Our target is a bacterial protein of the YjzC family, possibly just one domain of it.

Target sequence: MATGVQEFKTGEKCETKGNYAFVRYVDNPQTPLPTINERNIPLDKGDTFPPIKSQNRAAWWRLT

Starting nanobody: EVQVVESGGGLVQPGGSLRLSCAASGFSSTSRIRFMAWYRQAPGNQHERVAIINSDGFAMYRDSVKGRFTISRDNAKNTGYLQMNSLKSEDTAVYYCATILPSIEDPDLLFYYWGQGTQVTVSS

Predicted complex (target, then binder):
């Protein structure tokens, strides 16, 4: 449980440059998990938080 | 030793096209570059990411280049490309390739390997 850690949803604009990690899908089910290549993404300020492309699904992300 | 070498820069007129290449070498045969990315820096400006692509081919672009630039990669050759169409004077910059790999010890920690840059100049 990521209490006290801010999460960002697919479609939001990134405000803080950094490496972001997949937390969970926006909808259910929470399977299948993203590929290893989709569990992290480096984002710059102004980037849009991406979906999990392999599943075409929206996701929650957190700054690592 | 890891090497990242950009090529394909040059002088073009507005509306023209260039294709940049990024050759990465010196990684172990079992290492996989997770991301290849292009950054640029114009004089007096901060370094900005233009495009990034993961090993599955999913790409993201800076809004100002969407529809004009296309990033791609050839995983077998550890080579990345940036096709730049409809170039504008605002695209004038040194373009840098980055290859980005996870740490063995912590896959959330990413290491960046940078080239020396290739100049792109868009001038009428």
């Amino acid at each position: 449980m990521a209490t006290g850690v801010q999460e960002f949803k697919t479609g939001e604009k990134c405000e803080t440059k950094g490496n972001y990690a997949f937390v969970r899908y926006v909808d259910n089910p929470q399977t299948p998990l993203p590929t290893i290549n989709e569990r992290n993404i480096p984002l710059d300020k102004g980037d849009t938080f991406p979906p999990i492309k392999s599943q075409n699904r929206a996701a929650w992300w957190r700054l690592t | 030793e890891v090497q990242v070498v950009e090529s394909g820069g040059g002088l073009v007129q507005p509306g023209g096209s260039l294709r940049l290449s990024c050759a990465a070498s010196g990684f172990s045969s079992t290492s996989r570059i997770r991301f290849m990315a292009w950054y640029r820096q114009a004089p007096g400006n901060q370094h900005e990411r233009v495009a990034i692509i993961n090993s599955d081919g999913f790409a993201m672009y800076r809004d100002s280049v969407k529809g004009r630039f296309t990033i791609s990669r050839d995983n077998a050759k550890n080579t990345g490309y940036l096709q730049m169409n409809s170039l504008k004077s605002e695209d004038t910059a040194v373009y840098y390739c980055a290859t980005i790999l996870p740490s063995i010890e912590d896959p959330d920690l990413l290491f960046y390997y940078w080239g020396q840059g290739t100049q792109v100049t868009v001038s009428s």

The site on the target takes in a short helix from Ile36 to Arg39, the strand from Asn40 to Leu43, and parts of nearby strands and loops. Numbering runs sequentially along each chain and follows no antibody scheme. Every structure and outcome here is a computed prediction, and nothing is measured in the lab. Each trial mutates the running best, which at first is the starting nanobody.

## Trial 1: D56K, F58K, P107E

We begin with three charged side chains: D56K and F58K in CDR2, and P107E in CDR3. The starting nanobody has no reliable placement on the target, so we cannot say what the old residues touch. The variant scores below it and is dropped. Its placement is also uncertain, leaving no contacts to explain why.

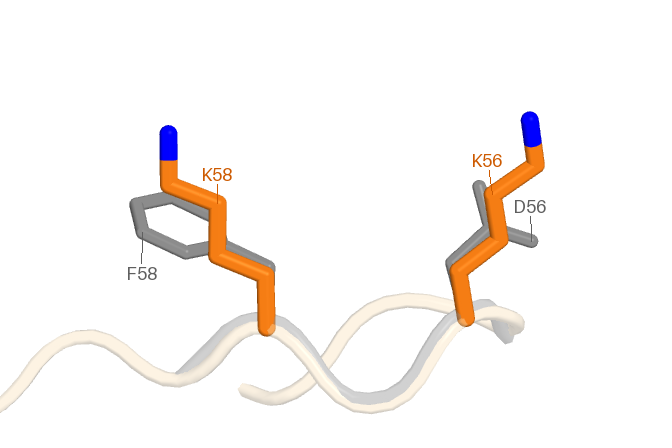
D56K and F58K, with old side chains gray and new ones orange; target residues, blue in these close-ups, are too distant to be drawn here. Throughout, dashed lines are the polar contacts of just the one model drawn; the text counts only contacts that most of the models share.

## Trial 2: F58R

Next, F58R alone puts arginine in place of a ring whose partners are unknown. Predicted affinity decreases, and we keep the start. Again, no dependable complex emerges to interpret.

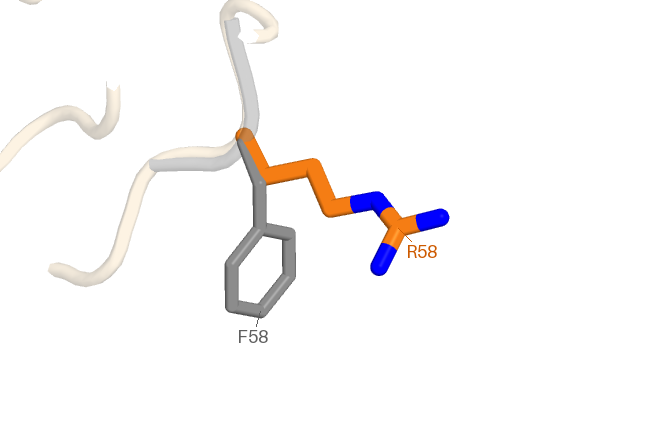
F58R, with no target residue near enough to draw.

## Trial 3: S55F, P107Y, D108G

S55F and P107Y add aromatic rings, while D108G removes an acid, all at positions with no assignable contacts. This variant scores far above the start and becomes the running best.

Now we have a complex to read. The nanobody's Phe55 rests on target Asn37, Tyr107 brushes target Asn19 and Asn40, and the Gly108 backbone hydrogen-bonds to target Asn19 and Thr64. The mutations arrive together, so none gets individual credit.

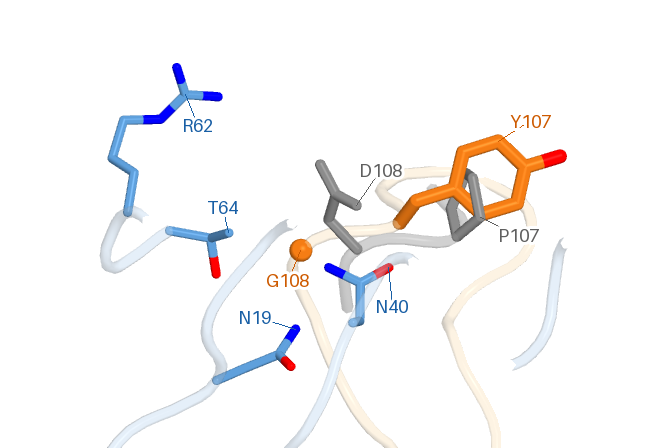
D108G and P107Y beside target Asn19, Asn40, Arg62 and Thr64.

## Trial 4: L110I

L110I moves a branch point in a CDR3 side chain that lies against target Asn19 and Pro42. Predicted affinity decreases sharply, so leucine stays. Isoleucine keeps Asn19 but loses Pro42, and the nanobody's Arg34 comes away from its packing against target Asn37. Shape seems to matter here, beyond hydrophobicity.

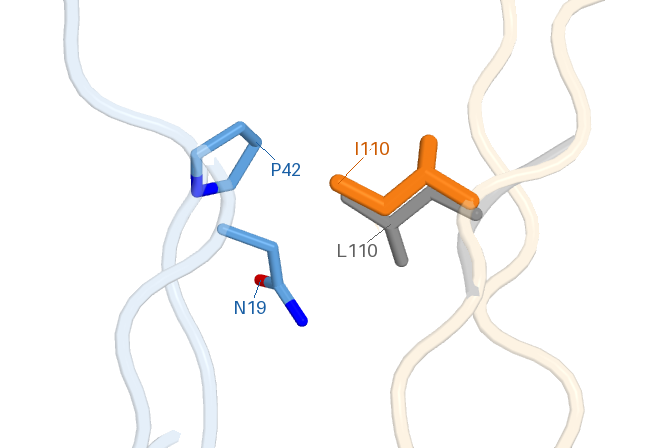
L110I with target Asn19 and Pro42.

## Trial 5: G108L

G108L adds a side chain to a residue whose backbone bonds to target Asn19 and Thr64. It is predicted to be helpful, and we carry it forward. Leu108 keeps the backbone bond to Asn19, gives up the other, and packs against target Asn40 and Thr64. The nanobody's Arg34 also gains a hydrogen bond to Asn40. Leucine probably covers surface that glycine leaves open.

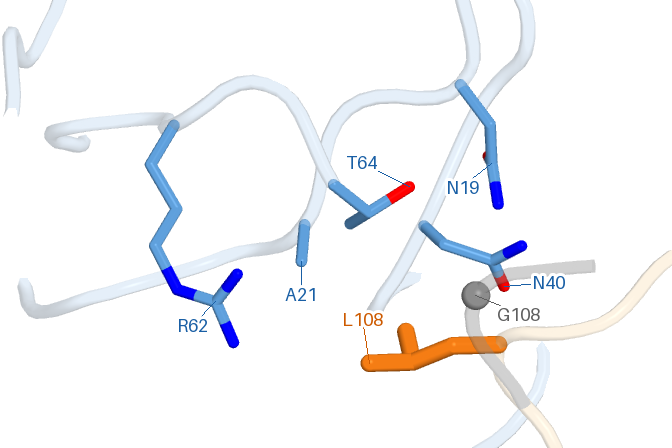
G108L among target Asn19, Ala21, Asn40, Arg62 and Thr64.

## Trial 6: M60R

In CDR2, Met60 lies against target Leu43, Asp47 and Pro50, and M60R brings a positive charge near that aspartate. The variant scores far below the running best and is discarded. It no longer docks convincingly. Despite the nearby acid, this patch likely prefers a nonpolar partner.

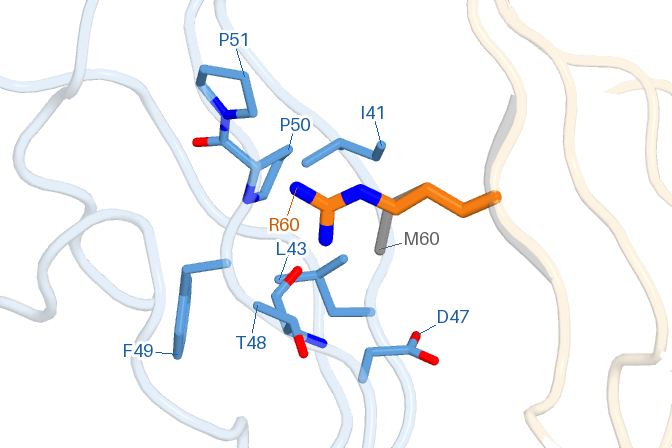
M60R overlaid on the earlier pose, near target residues including Ile41, Leu43, Asp47 and Pro50.

## Trial 7: D56G

The nanobody's Asp56 hydrogen-bonds to target Thr35 and Asn37, but also sits near the like charge of target Glu38. D56G removes its side chain. This is predicted to be very harmful, so aspartate stays. Glycine makes no lasting contact, suggesting that the hydrogen bonds are worth more than any relief from repulsion.

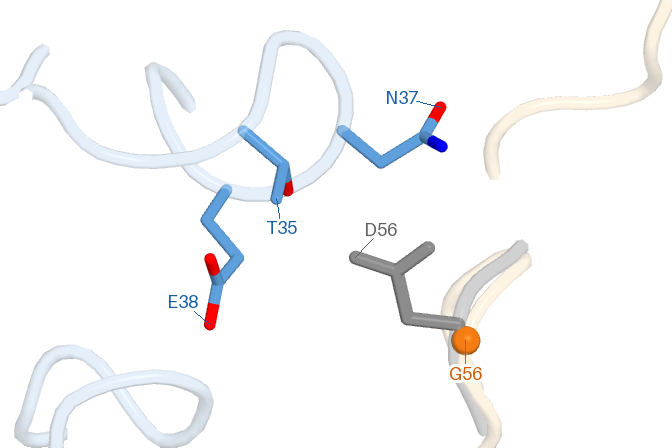
D56G with target Thr35, Asn37 and Glu38.

## Trial 8: I52T, Y107F, L108N

I52T makes a CDR2 contact with target Pro42 more polar. Y107F removes the hydroxyl from a residue grazing target Arg39 and Asn40, and L108N puts an amide where leucine meets target Asn40 and Thr64. Predicted affinity decreases steeply, and we keep none of them. The variant has no trustworthy placement. Lost nonpolar packing is plausible, but we cannot single out a mutation.

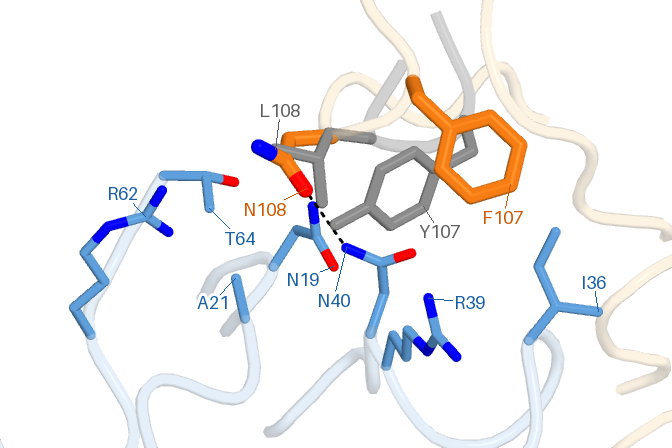
L108N and Y107F near target residues including Asn19, Arg39, Asn40 and Thr64.

## Trial 9: F35Y, Y107E, L108D

F35Y adds a hydroxyl to the CDR1 ring resting on target Ile41 and Pro42. Y107E and L108D put acids at the two CDR3 positions beside target Asn40. The set scores far below the running best, which stands.

Yet new hydrogen bonds appear: from Tyr35 to the target backbone at Asn40 and Ile41, and from Asp108 to Asn40. Glu107 only skims target Ile36 and Asn40, and the nanobody's Arg34 loses its bond to target Asn37. Perhaps the new bonds fail to repay the cost of stripping water from these polar groups.

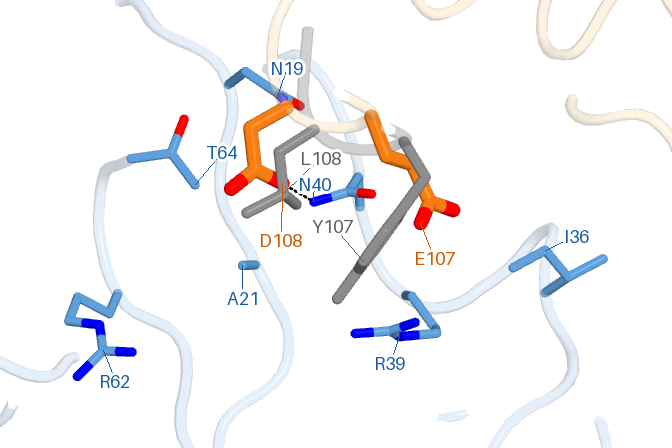
L108D and Y107E near target residues including Asn19, Ile36, Asn40 and Thr64.

## Trial 10: D56Y

D56Y puts a large ring in place of the aspartate bonded to target Thr35 and Asn37. It is predicted to be strongly harmful and is dropped. No reliable complex remains. Taken with the glycine result, this suggests that the position needs a compact hydrogen-bond acceptor.

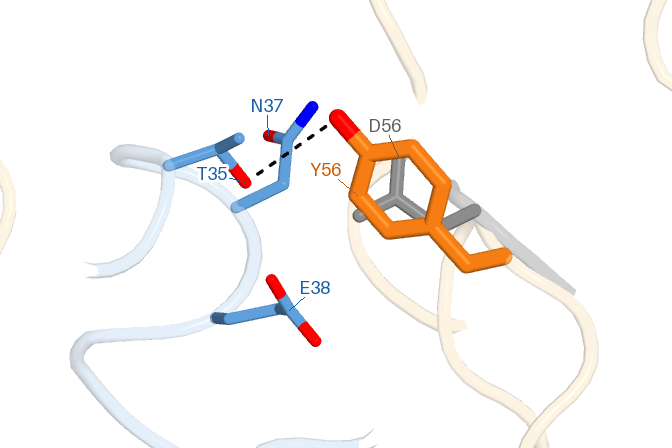
D56Y with target Thr35, Asn37 and Glu38.

## Trial 11: F58L

The nanobody's Phe58 lies across target Ile41, Pro50 and Lys53, and F58L offers a smaller hydrophobe. Predicted affinity decreases greatly, so we keep the ring. Leucine touches target Glu38 and Lys53 but loses Ile41 and Pro50. A new backbone bond from the nanobody's Ala59 to Lys53 apparently cannot replace that nonpolar packing.

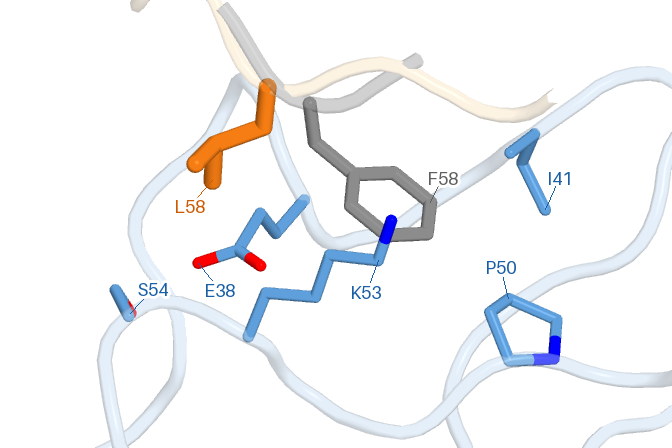
F58L among target Glu38, Ile41, Pro50, Lys53 and Ser54.

## Trial 12: F55I

F55I exchanges the ring on target Asn37 for a branched aliphatic side chain. It scores far below the running best and is set aside. Isoleucine still touches Asn37, and the nanobody's Tyr107 gains a backbone bond to target Asn40. However, the nanobody's Arg34 loses its packing against target Ile36 and its hydrogen bonds to Asn37 and Asn40. The ring may help hold that arginine in position.

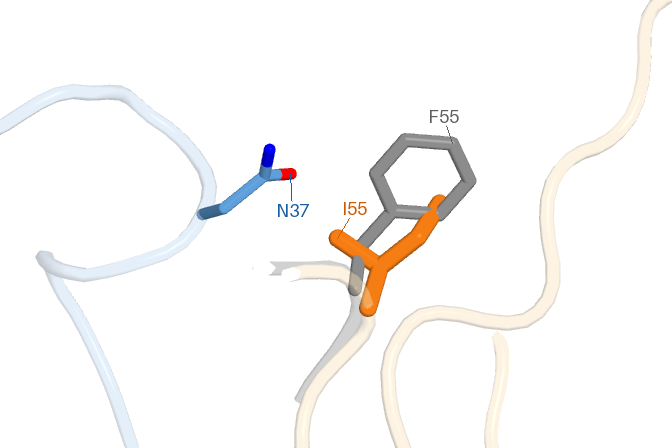
F55I beside target Asn37.

## Trial 13: F35Y, M60L, L108G

Here we change all three CDRs: F35Y over target Ile41 and Pro42, M60L against target Leu43, Asp47 and Pro50, and L108G at target Asn40 and Thr64. Together they are predicted to be very harmful, and the running best is unchanged. The variant cannot be placed reliably. We already know glycine scores below leucine at 108, but each mutation's share here is unresolved.

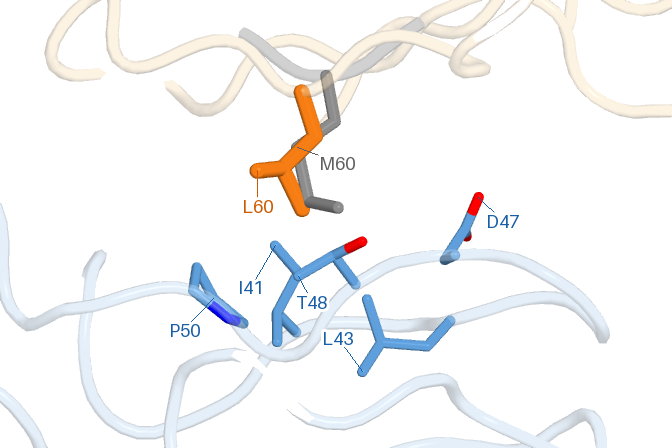
M60L among target Ile41, Leu43, Asp47, Thr48 and Pro50.

## Trial 14: F35G

F35G, on its own, deletes the ring covering target Ile41 and Pro42. We see a large decrease in predicted affinity, and Phe35 stays. The nanobody loses its defined placement, probably because a central hydrophobic contact is gone, though glycine could also loosen the backbone.

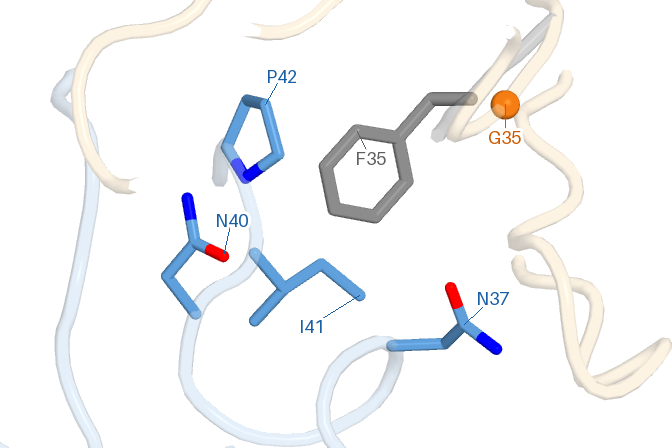
F35G overlaid on the earlier pose, with target Asn37, Asn40, Ile41 and Pro42.

## Trial 15: M60D

M60D puts a short acid where methionine meets target Leu43, Asp47 and Pro50. The variant scores far below the running best, so we drop it. There is no dependable complex to inspect. Repulsion from Asp47 might contribute, but with both charges faring badly, the simpler inference is that this patch needs nonpolar packing.

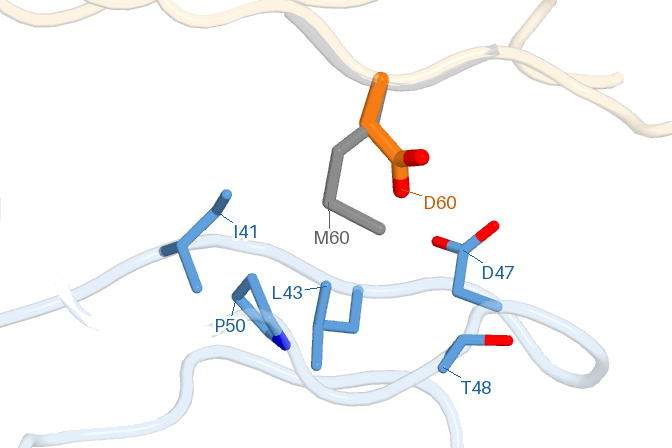
M60D overlaid on the earlier pose, with target Ile41, Leu43, Asp47, Thr48 and Pro50.

## Trial 16: P102S

P102S replaces a CDR3 proline that has no consistent contact with the target. Predicted affinity increases, and this becomes the running best.

Serine makes no consistent contact either, but other nanobody residues shift. Tyr107 now packs against target Arg39 and bonds through its backbone to target Asn40. Arg34 trades its packing against target Ile36 and its contacts with target Asn37 for a hydrogen bond to the Ile36 backbone. Removing proline's constraint may let the loop settle more favorably.

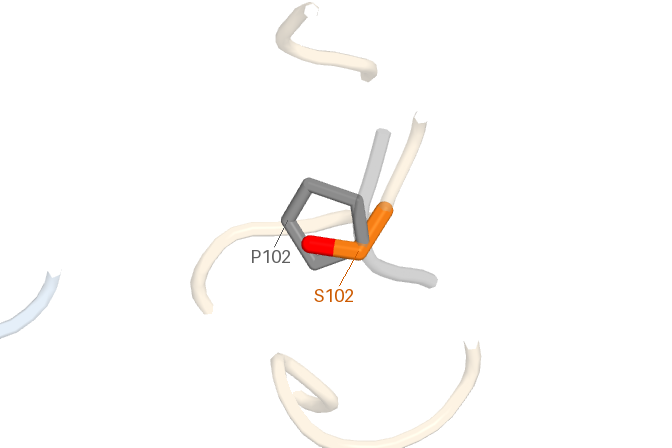
P102S, with no target residue near enough to draw.

## Trial 17: Y107E

Y107E, this time alone, replaces the ring now lying against target Ile36 and Arg39. It scores below the running best, and tyrosine stays. Glutamate keeps Ile36, but loses the Arg39 contact and the backbone bond to target Asn40. No salt bridge appears, so the ring seems a better partner for this arginine than an opposite charge.

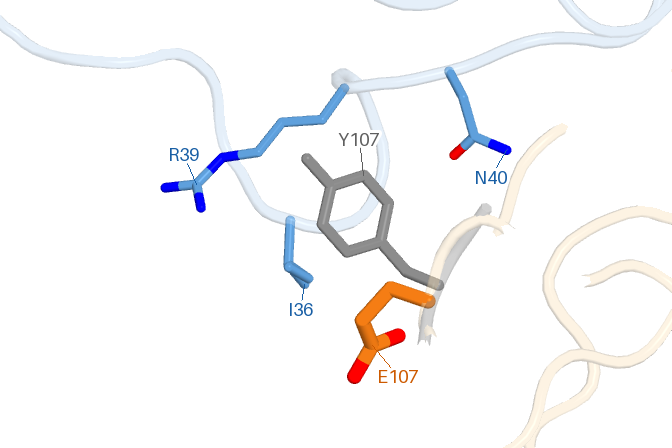
Y107E with target Ile36, Arg39 and Asn40.

## Trial 18: N54S

N54S shortens a CDR2 side chain that hydrogen-bonds to the backbone of target Asn37. It is predicted to be very harmful and is not kept. Serine holds no stable contact, likely because it cannot reach. The nanobody's Asp56 also loses its bond to target Thr35, and Met60 loses target Ile41, suggesting that the asparagine steadies much of CDR2.

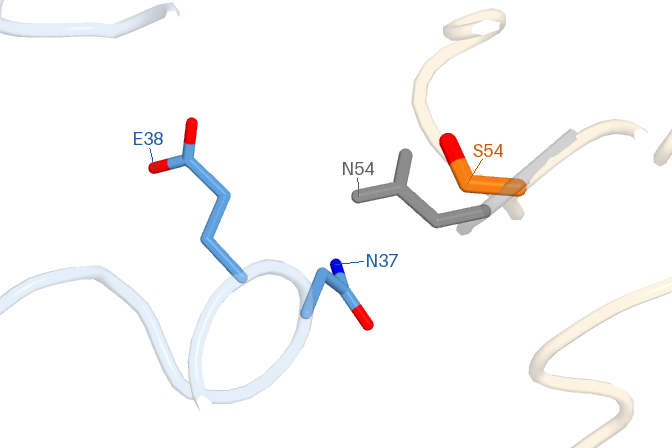
N54S beside target Asn37 and Glu38.

## The overall best

The highest-ranked variant is the one from trial 16, carrying S55F, P102S, P107Y and D108L relative to the start. It scores far above the starting nanobody, and its interface is predicted with confidence.

Final sequence: EVQVVESGGGLVQPGGSLRLSCAASGFSSTSRIRFMAWYRQAPGNQHERVAIINFDGFAMYRDSVKGRFTISRDNAKNTGYLQMNSLKSEDTAVYYCATILSSIEDYLLLFYYWGQGTQVTVSS

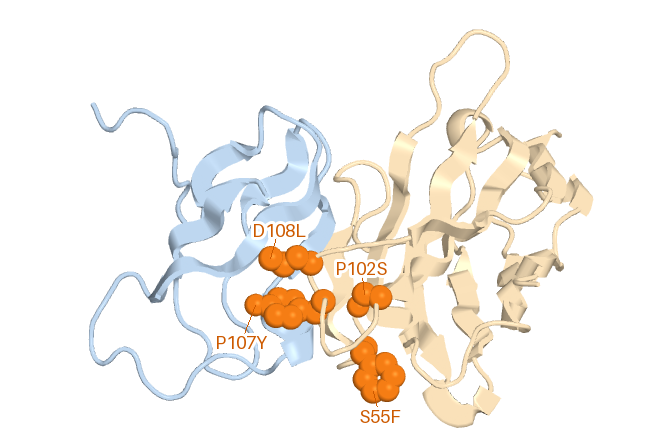
The whole final complex, with the target pale blue, the nanobody pale orange, and side chains that differ from the start as orange spheres.

So what does this target want? The predictions favor nonpolar cover for its Ile41, Pro42, Leu43 and Pro50. The nanobody supplies that with rings at Phe35 and Phe58, a flexible Met60, and leucine in preference to isoleucine at 110. Its Ile52 joins them, and framework Arg49 forms a salt bridge with target Asp47, though neither is tested alone.

Around target Asn37, the predictions favor well-placed hydrogen bonds from the nanobody's Asn54 and Asp56, with a ring at 55 and with Arg34 bonding nearby. In CDR3 they favor tyrosine at 107 against the target helix, leucine at 108 against target Asn40 and Thr64, and serine over proline at 102.

They argue against charge at nanobody position 60, glutamate at 107, smaller replacements for the three interface phenylalanines, and giving up the hydrogen bonds at 54 or 56, even to remove an apparent charge repulsion.